How does an antibody grip a surface that mixes greasy side chains, charges of both signs and exposed backbone? That is the problem at this largely helical site on an SCP2 domain-containing protein from an unclassified Hyphomicrobium. All the structures and binding effects that follow are computed, not measured.

The target sequence: MIGLFERLPALVEANADLVKRGRFLSTDFALVVGATPLLVRVEAGRVTSVARGPFLLRPWTFSITAAPETWLKLLKPVPDPGTHDLMALSKVGLARIEGNLQPFMANLQVIKDIVTAPRALM

The starting antibody Fv: VH: EVQLVQSGAEVKKPGSSVKVSCKASGYISRTDSFHWVRQAPGQGLEWIGYIFPLLGMEKYAQKFQGRVTLTSDKSTSTAYMELSSLRSEDTAVYYCARENFDYVAMDVWGQGTTVTVSS VL: DIQMTQSPSSLSASVGDRVTITCRASEHSVGPLSWYQQKPGKVPKLLIYNADYLFEGVPSRFSGSGSGTDFTLTISSLQPEDVATYYCQHYYRSITTFGQGTRLEIK

A model of the two together, with the target as the first chain:
Amino acid sequence: MIGLFERLPALVEANADLVKRGRFLSTDFALVVGATPLLVRVEAGRVTSVARGPFLLRPWTFSITAAPETWLKLLKPVPDPGTHDLMALSKVGLARIEGNLQPFMANLQVIKDIVTAPRALM
Amino acid sequence: EVQLVQSGAEVKKPGSSVKVSCKASGYISRTDSFHWVRQAPGQGLEWIGYIFPLLGMEKYAQKFQGRVTLTSDKSTSTAYMELSSLRSEDTAVYYCARENFDYVAMDVWGQGTTVTVSS
Amino acid sequence: DIQMTQSPSSLSASVGDRVTITCRASEHSVGPLSWYQQKPGKVPKLLIYNADYLFEGVPSRFSGSGSGTDFTLTISSLQPEDVATYYCQHYYRSITTFGQGTRLEIK
């Protein structure tokens, strides 16, 4: 799972439509896989880095936490109902979204598309 | 430490089937996937397919589609490869390998199972 | 699907030499690439994952680089125990492809 997210810079860069739609988004957020945080840096719609934790001083605006199994089910190429959408997972308590949520909610579809970009590897 | 232990060598006649087992020890894994790779004598590595039990997914190389079936038994931590309609070109060492999603690579390999197909 | 072509198919080099093995994808790829070592009579072992990350326990003389279509495995100073066949492996859309292998020998 962590290795799939580490491909995000290449995966997002290969999707010109996603980069264009996200061009006004610059943020740092954490994808937390079980107990391991991944710091994702976004600059003008491009993922510039993914760094593996741990991090002492939480260098992110918001975080998305889920178990490794939950992340893998979300990333299935044709996901099952109930595990197909990040917000659906949050509603049932399988994913937890915390911190300053304004950049997340303002850019919801772009962030969801970044997070699910690894489906192309599955 | 994870180890993969495969079933013993097989000698088969053309047209028959072989089923190779691969038992994982030292982990409880809901997130691992298992690959099958073969190597004919003096030849390189050839990917056969993989099984991802958590997601209910199997994929096969086009060359083997229709002749190979990959299964797993979660209660025994064992993966299986069955190859049917054997021919002499199927003589090879058959490996199972665990894919760890932290690397997206085959980080643990079984010892190999020699399958000899002869008339 | 993507084909992986390694070069050279074999080479001989002296202890202490810098050795470079290349792997070319038939089309641009965003998928991860790995390198494996198989010593004579042994099972394959992972050396490099995600193009340039050294797997734990692998000597630091091994390194990987590249992206897109062209990938390189480098041994900075060849040692006698590095006699092996080396394979690249690519993963994309659940399809795995190995290169044909590069056989490395000591002069």
């Amino acid at each position: 799972m962590i290795g799939l997210f580490e491909r995000l810079p290449a995966l997002v860069e290969a999707n010109a439509d996603l980069v264009k739609r996200g061009r006004f988004l610059s943020t740092d957020f954490a994808l937390v896989v079980g107990a391991t945080p991944l710091l994702v840096r976004v600059e003008a719609g491009r993922v510039t880095s993914v760094a593996r934790g741990p991090f002492l001083l939480r260098p992110w605006t918001f975080s998305i936490t889920a178990a490794p199994e939950t992340w893998l089910k979300l990333l299935k190429p044709v996901p099952d109902p109930g595990t197909h959408d990040l917000m659906a997972l949050s509603k049932v308590g399988l994913a937890r979204i915390e911190g300053n949520l304004q950049p997340f909610m303002a850019n919801l579809q772009v962030i969801k598309d970044i997070v699910t970009a690894p489906r192309a590897l599955m | 430490e994870v180890q993969l232990v495969q079933s013993g060598a097989e000698v088969k006649k053309p047209g028959s089937s072989v089923k190779v087992s691969c038992k994982a020890s030292g982990y409880i894994s809901r997130t691992d996937s298992f690959h099958w790779v073969r190597q004919a004598p003096g030849q390189g590595l050839e990917w056969i397919g993989y099984i991802f039990p958590l997601l209910g997914m199997e994929k096969y190389a086009q060359k083997f589609q229709g002749r190979v079936t990959l299964t797993s038994d979660k209660s025994t931590s064992t993966a299986y490869m069955e190859l049917s309609s054997l021919r002499s070109e199927d003589t090879a060492v058959y490996y199972c390998a665990r894919e760890n999603f932290d690397y997206v690579a085959m980080d643990v390999w079984g010892q190999g199972t020699t399958v000899t197909v002869s008339s | 699907d993507i084909q992986m072509t390694q070069s050279p198919s074999s080479l001989s080099a002296s202890v202490g030499d810098r050795v470079t093995i290349t792997c070319r994808a038939s089309e641009h790829s965003v998928g991860p690439l790995s390198w494996y070592q198989q010593k004579p009579g042994k099972v394959p072992k992972l050396l490099i994952y995600n193009a340039d990350y050294l797997f734990e326990g692998v000597p630091s003389r091994f390194s990987g680089s590249g992206s897109g279509t062209d990938f390189t495995l480098t041994i900075s100073s060849l040692q006698p125990e590095d006699v092996a066949t080396y394979y690249c492996q690519h993963y994309y859309r659940s399809i795995t492809t190995f290169g044909q292998g590069t056989r490395l020998e000591i002069k």

Numbering is sequential along each chain, and antibody residues are marked VH or VL. Each candidate is compared with the parent sequence, the best design so far.

## VL N50H

Does VL N50H gain or lose affinity? It is predicted to lose a great deal. VL Asn50, in CDR-L2, hydrogen-bonds to target Arg7. A histidine ring may be unable to reproduce the small amide's geometry, but the candidate has no reliable pose to inspect.

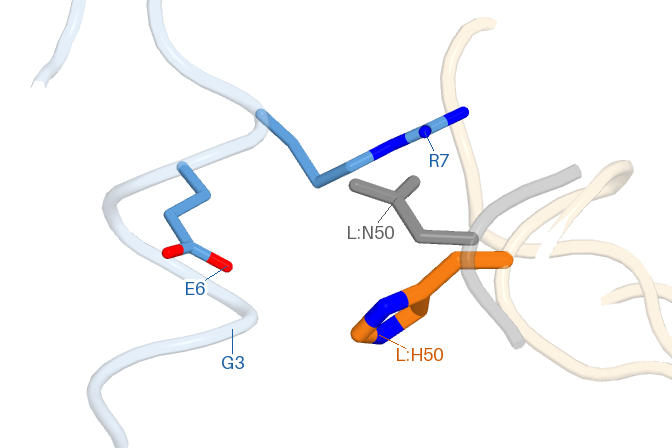
VL N50H beside target Gly3, Glu6 and Arg7, with the old side chain gray, the new one orange and the target blue. Only one of the repeated predictions is pictured each time, with dashes for its possible hydrogen bonds; the description keeps to bonds found in a majority of the models.

## VH R30E/L54R

Does VH R30E/L54R strengthen binding? No, modelled binding gets far weaker, and no placement is convincing. In the parent sequence, VH Arg30 forms a salt bridge with target Glu69, while VH Leu54 rests against Glu69 and Leu72. Facing an acid with an acid could hurt, as could putting a charge against leucine.

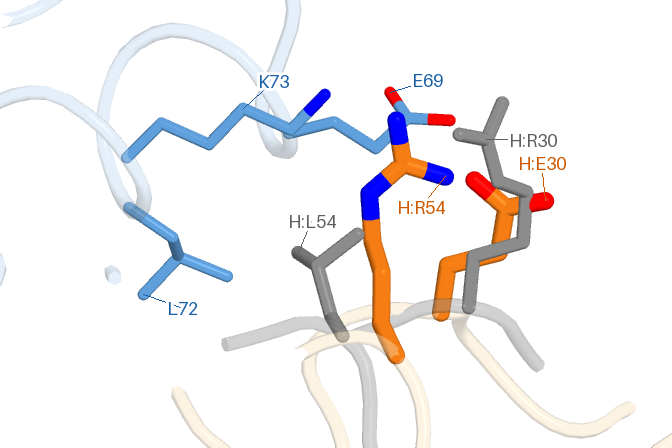
VH R30E/L54R laid onto the earlier pose, with target Glu69, Leu72 and Lys73.

## VL N50Q

Should we worry about VL N50Q? Yes, binding is predicted to worsen sharply. Glutamine keeps the amide that bonds to target Arg7 and adds just a methylene, yet the complex becomes uncertain. Reach apparently matters here as well as chemistry.

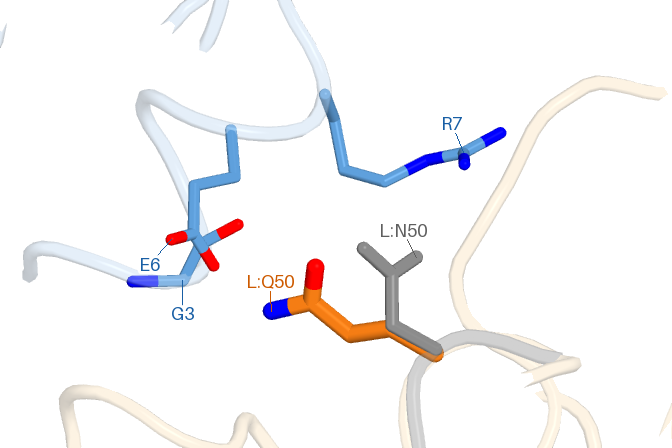
VL N50Q laid onto the earlier pose, with target Gly3, Glu6 and Arg7.

## VH F101Y

Is affinity gained or lost with VH F101Y? The prediction is a gain. VH Phe101, in CDR-H3, lies against target Met1 and Pro68 and makes backbone hydrogen bonds with Met1 and Gly3. Tyrosine keeps those bonds, adds a backbone bond to Ile2 and shifts its packing to Leu4. Its hydroxyl has no evident bonding partner, so the benefit may come from reseating the loop along the target's N-terminus. This candidate becomes the parent sequence.

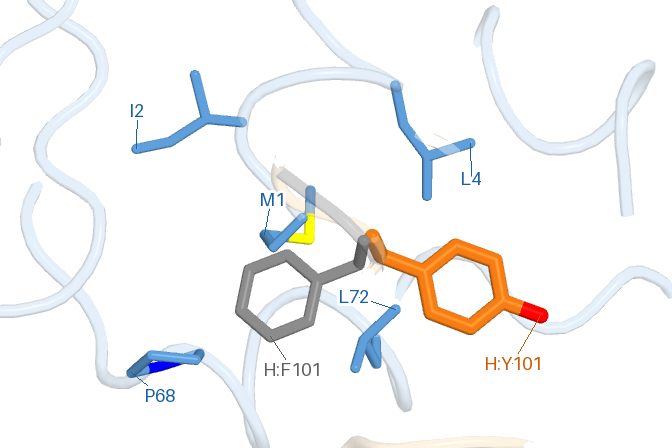
VH F101Y among target Met1, Ile2, Leu4, Pro68 and Leu72.

## VH Y101D

Does VH Y101D tighten binding? No, it is expected to weaken it. Aspartate touches target Met1 and keeps that backbone bond, but loses the bonds to Ile2 and Gly3 and the contact with Leu4. Elsewhere, VH Phe52 leaves target Met122, VH Met57 leaves Lys76, and VH Asp102 loses its bond to Met1. The aromatic ring probably steadies more than its immediate surroundings.

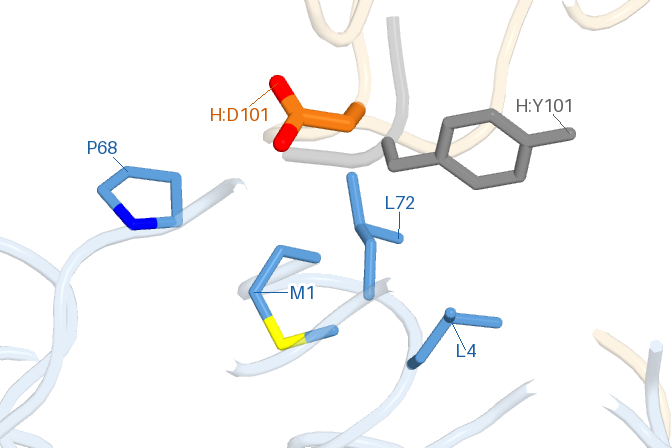
VH Y101D among target Met1, Leu4, Pro68 and Leu72.

## VL S94N

Might VL S94N wreck binding? No, predicted binding stays about the same. Like serine, asparagine in this CDR-L3 position hydrogen-bonds to the backbone of target Leu121 and Met122. It also leans on Met122, to no clear benefit, so the parent sequence keeps serine.

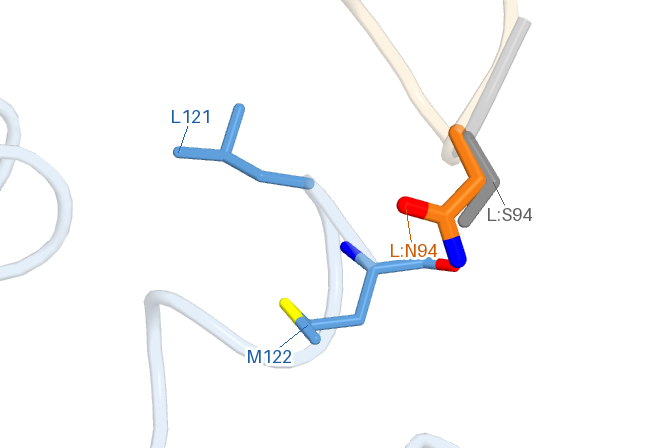
VL S94N beside target Leu121 and Met122.

## VL N50K/Y53R

Which way does affinity move with VL N50K/Y53R? Computed affinity falls steeply, leaving no dependable pose. VL Tyr53 only grazes target Glu6, whereas VL Asn50 bonds to Arg7. New positive charges near that arginine may be repelled, and the earlier candidates suggest that losing the asparagine could be enough.

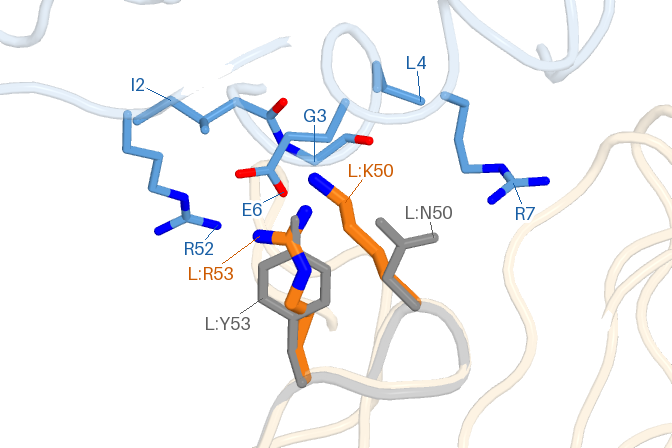
VL N50K/Y53R laid onto the earlier pose, with target residues including Glu6, Arg7 and Arg52.

## VL P32W

Does VL P32W strengthen binding? No, binding is predicted to be much weaker. VL Pro32, in CDR-L1, nestles against target Arg7 and Leu121. Tryptophan may overfill that space or alter a loop that proline stiffens, though its position cannot be established.

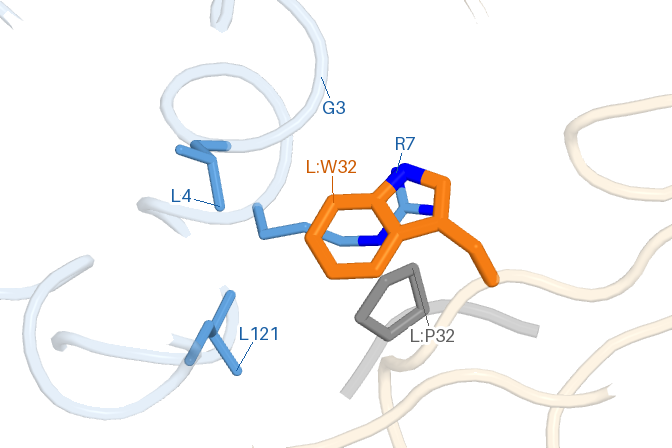
VL P32W among target Gly3, Leu4, Arg7 and Leu121.

## VH V104Y/VL V30F

Is VH V104Y/VL V30F cause for concern? Yes, modelled binding deteriorates badly, and no credible complex emerges. VH Val104 sits against target Gly3 and Leu4, and VL Val30 against Ala10 and Leu11. Valines lying so close to a helix may leave little room for rings, but we cannot blame either substitution alone.

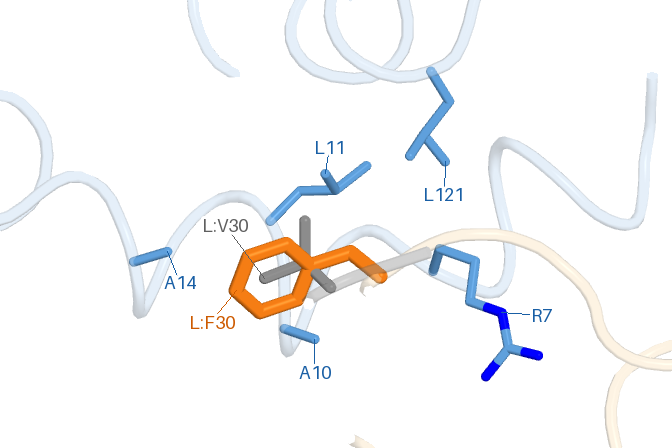
VL V30F with target Arg7, Ala10, Leu11, Ala14 and Leu121.

## VH T31I/VL R93K

Does VH T31I/VL R93K gain or lose affinity? It loses predicted affinity. VH Ile31 touches target Pro68, Glu69 and Leu72 just as threonine does, and VL Lys93 retains the backbone bond to Leu121. These contacts do not explain the loss. Farther off, VH Asp102 loses its bonds to the backbone of target Met1 and Ile2, which suggests an indirect effect.

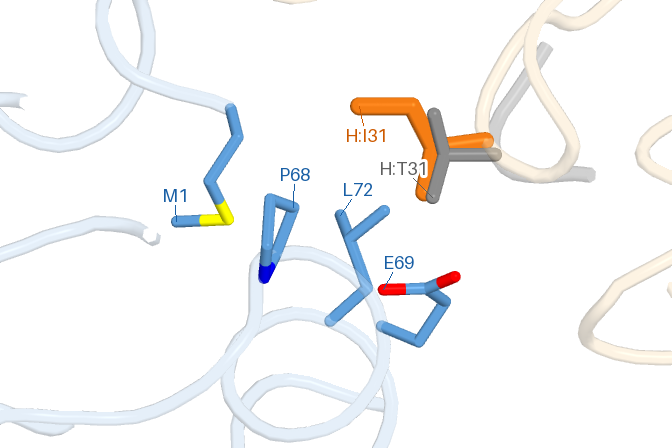
VH T31I with target Met1, Pro68, Glu69 and Leu72.

## VL N50R/Y92W

Does VL N50R/Y92W improve binding? No, computed binding is far weaker, and the pose is unresolved. An arginine replaces the partner of target Arg7, inviting repulsion, while a larger ring replaces VL Tyr92 against Leu121. Given how sensitive VL position 50 is, this tells us little about the tryptophan.

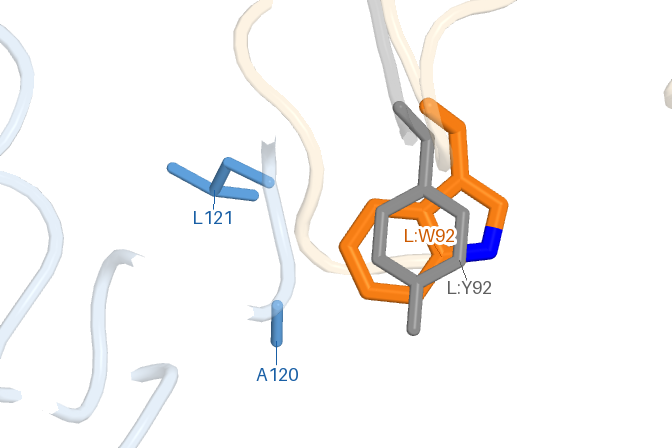
VL Y92W laid onto the earlier pose, with target Ala120 and Leu121.

## VH D102W

Should VH D102W worry us? Yes, binding is expected to worsen. The VH Asp102 side chain hydrogen-bonds to the backbone of target Met1 and Ile2, a natural job for a carboxylate at the start of a helix. Tryptophan gives up those bonds and a backbone bond to Arg52, while keeping the Gly3 bond and touching Ile2 and Thr36.

Other contacts shift too. VH Tyr101 moves from target Leu4 to Pro68, VL Tyr49 bonds to Arg52, and VL Tyr53 settles against Glu6, but VH Phe52 and Met57 release Met122 and Lys76. The new contacts seemingly cannot repay the losses.

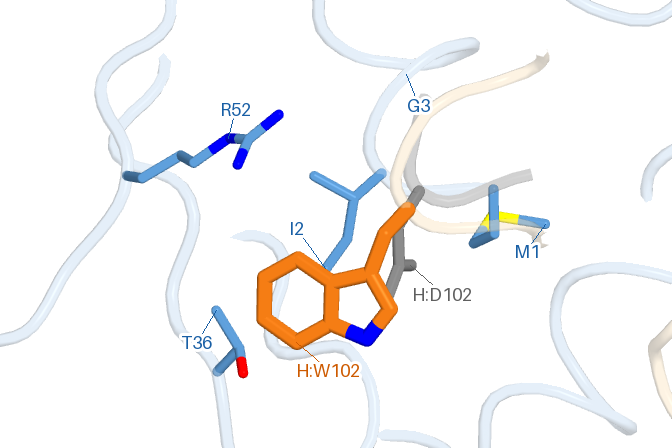
VH D102W with target Met1, Ile2, Gly3, Thr36 and Arg52.

## VH T31K/VL S94G

What happens to affinity with VH T31K/VL S94G? It is predicted to drop greatly, with no trustworthy arrangement of the complex. Lysine might seem suited to target Glu69, but VH Thr31 also fits against Pro68 and Leu72, where a long charged chain may be awkward. Glycine may meanwhile loosen the VL loop that holds target Leu121 and Met122. Either could be responsible.

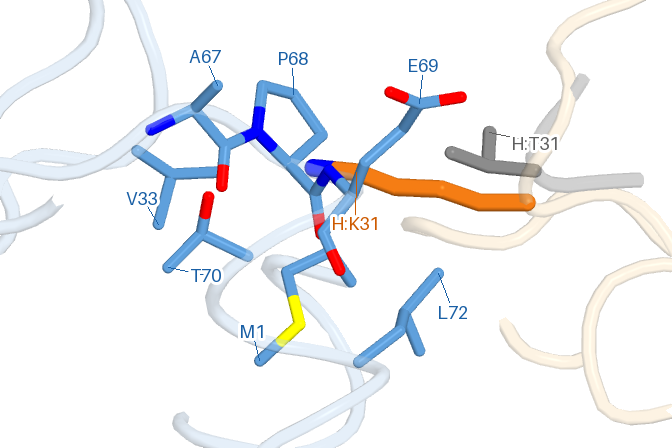
VH T31K laid onto the earlier pose, with target residues including Pro68, Glu69 and Leu72.

## VH R30S/F52L

Does VH R30S/F52L strengthen binding? Yes, modelled binding is stronger, and both substitutions are carried forward. VH Ser30 replaces the salt bridge to target Glu69 with a hydrogen bond. VH Leu52 stays against Leu72 but no longer reaches Met122. The contacts alone do not explain the gain. Smaller side chains may let the loops settle more comfortably, but neither substitution is tested separately.

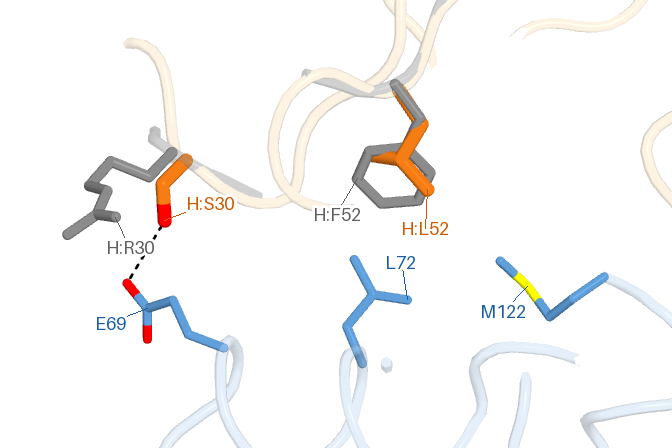
VH R30S/F52L with target Glu69, Leu72 and Met122.

## What does this target want?

The best design carries VH R30S/F52L/F101Y with VL unchanged, and is predicted to bind far better than the start.

Its sequence: VH: EVQLVQSGAEVKKPGSSVKVSCKASGYISSTDSFHWVRQAPGQGLEWIGYILPLLGMEKYAQKFQGRVTLTSDKSTSTAYMELSSLRSEDTAVYYCARENYDYVAMDVWGQGTTVTVSS VL: DIQMTQSPSSLSASVGDRVTITCRASEHSVGPLSWYQQKPGKVPKLLIYNADYLFEGVPSRFSGSGSGTDFTLTISSLQPEDVATYYCQHYYRSITTFGQGTRLEIK

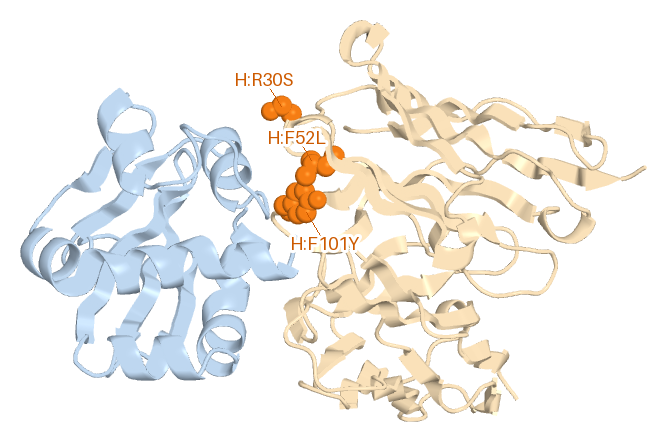
The whole final complex, with the target pale blue, the binder pale orange and the VH R30S/F52L/F101Y side chains as orange spheres.

At the target's N-terminus, the predictions favor backbone hydrogen bonding, with tyrosine at VH 101 and aspartate at VH 102. Around target Leu72 and Lys76, they favor a nonpolar patch of VH Leu52, Leu54, Leu55 and Met57, bordered by small, polar VH Ser30 and Thr31 at Glu69. A salt bridge there appears dispensable.

Along the first helix, they favor asparagine at VL 50 facing target Arg7, since every candidate that replaces it fares far worse, together with compact VL Val30, VL Pro32 and VH Val104. At the target's C-terminus, VL Tyr92 covers Leu121 while VL 93 and 94 hold the backbone, with serine or asparagine serving at 94.

The predictions argue against bulky rings at the compact positions, new charges beside like charges, and trading hydrogen bonds to the target's backbone for extra packing.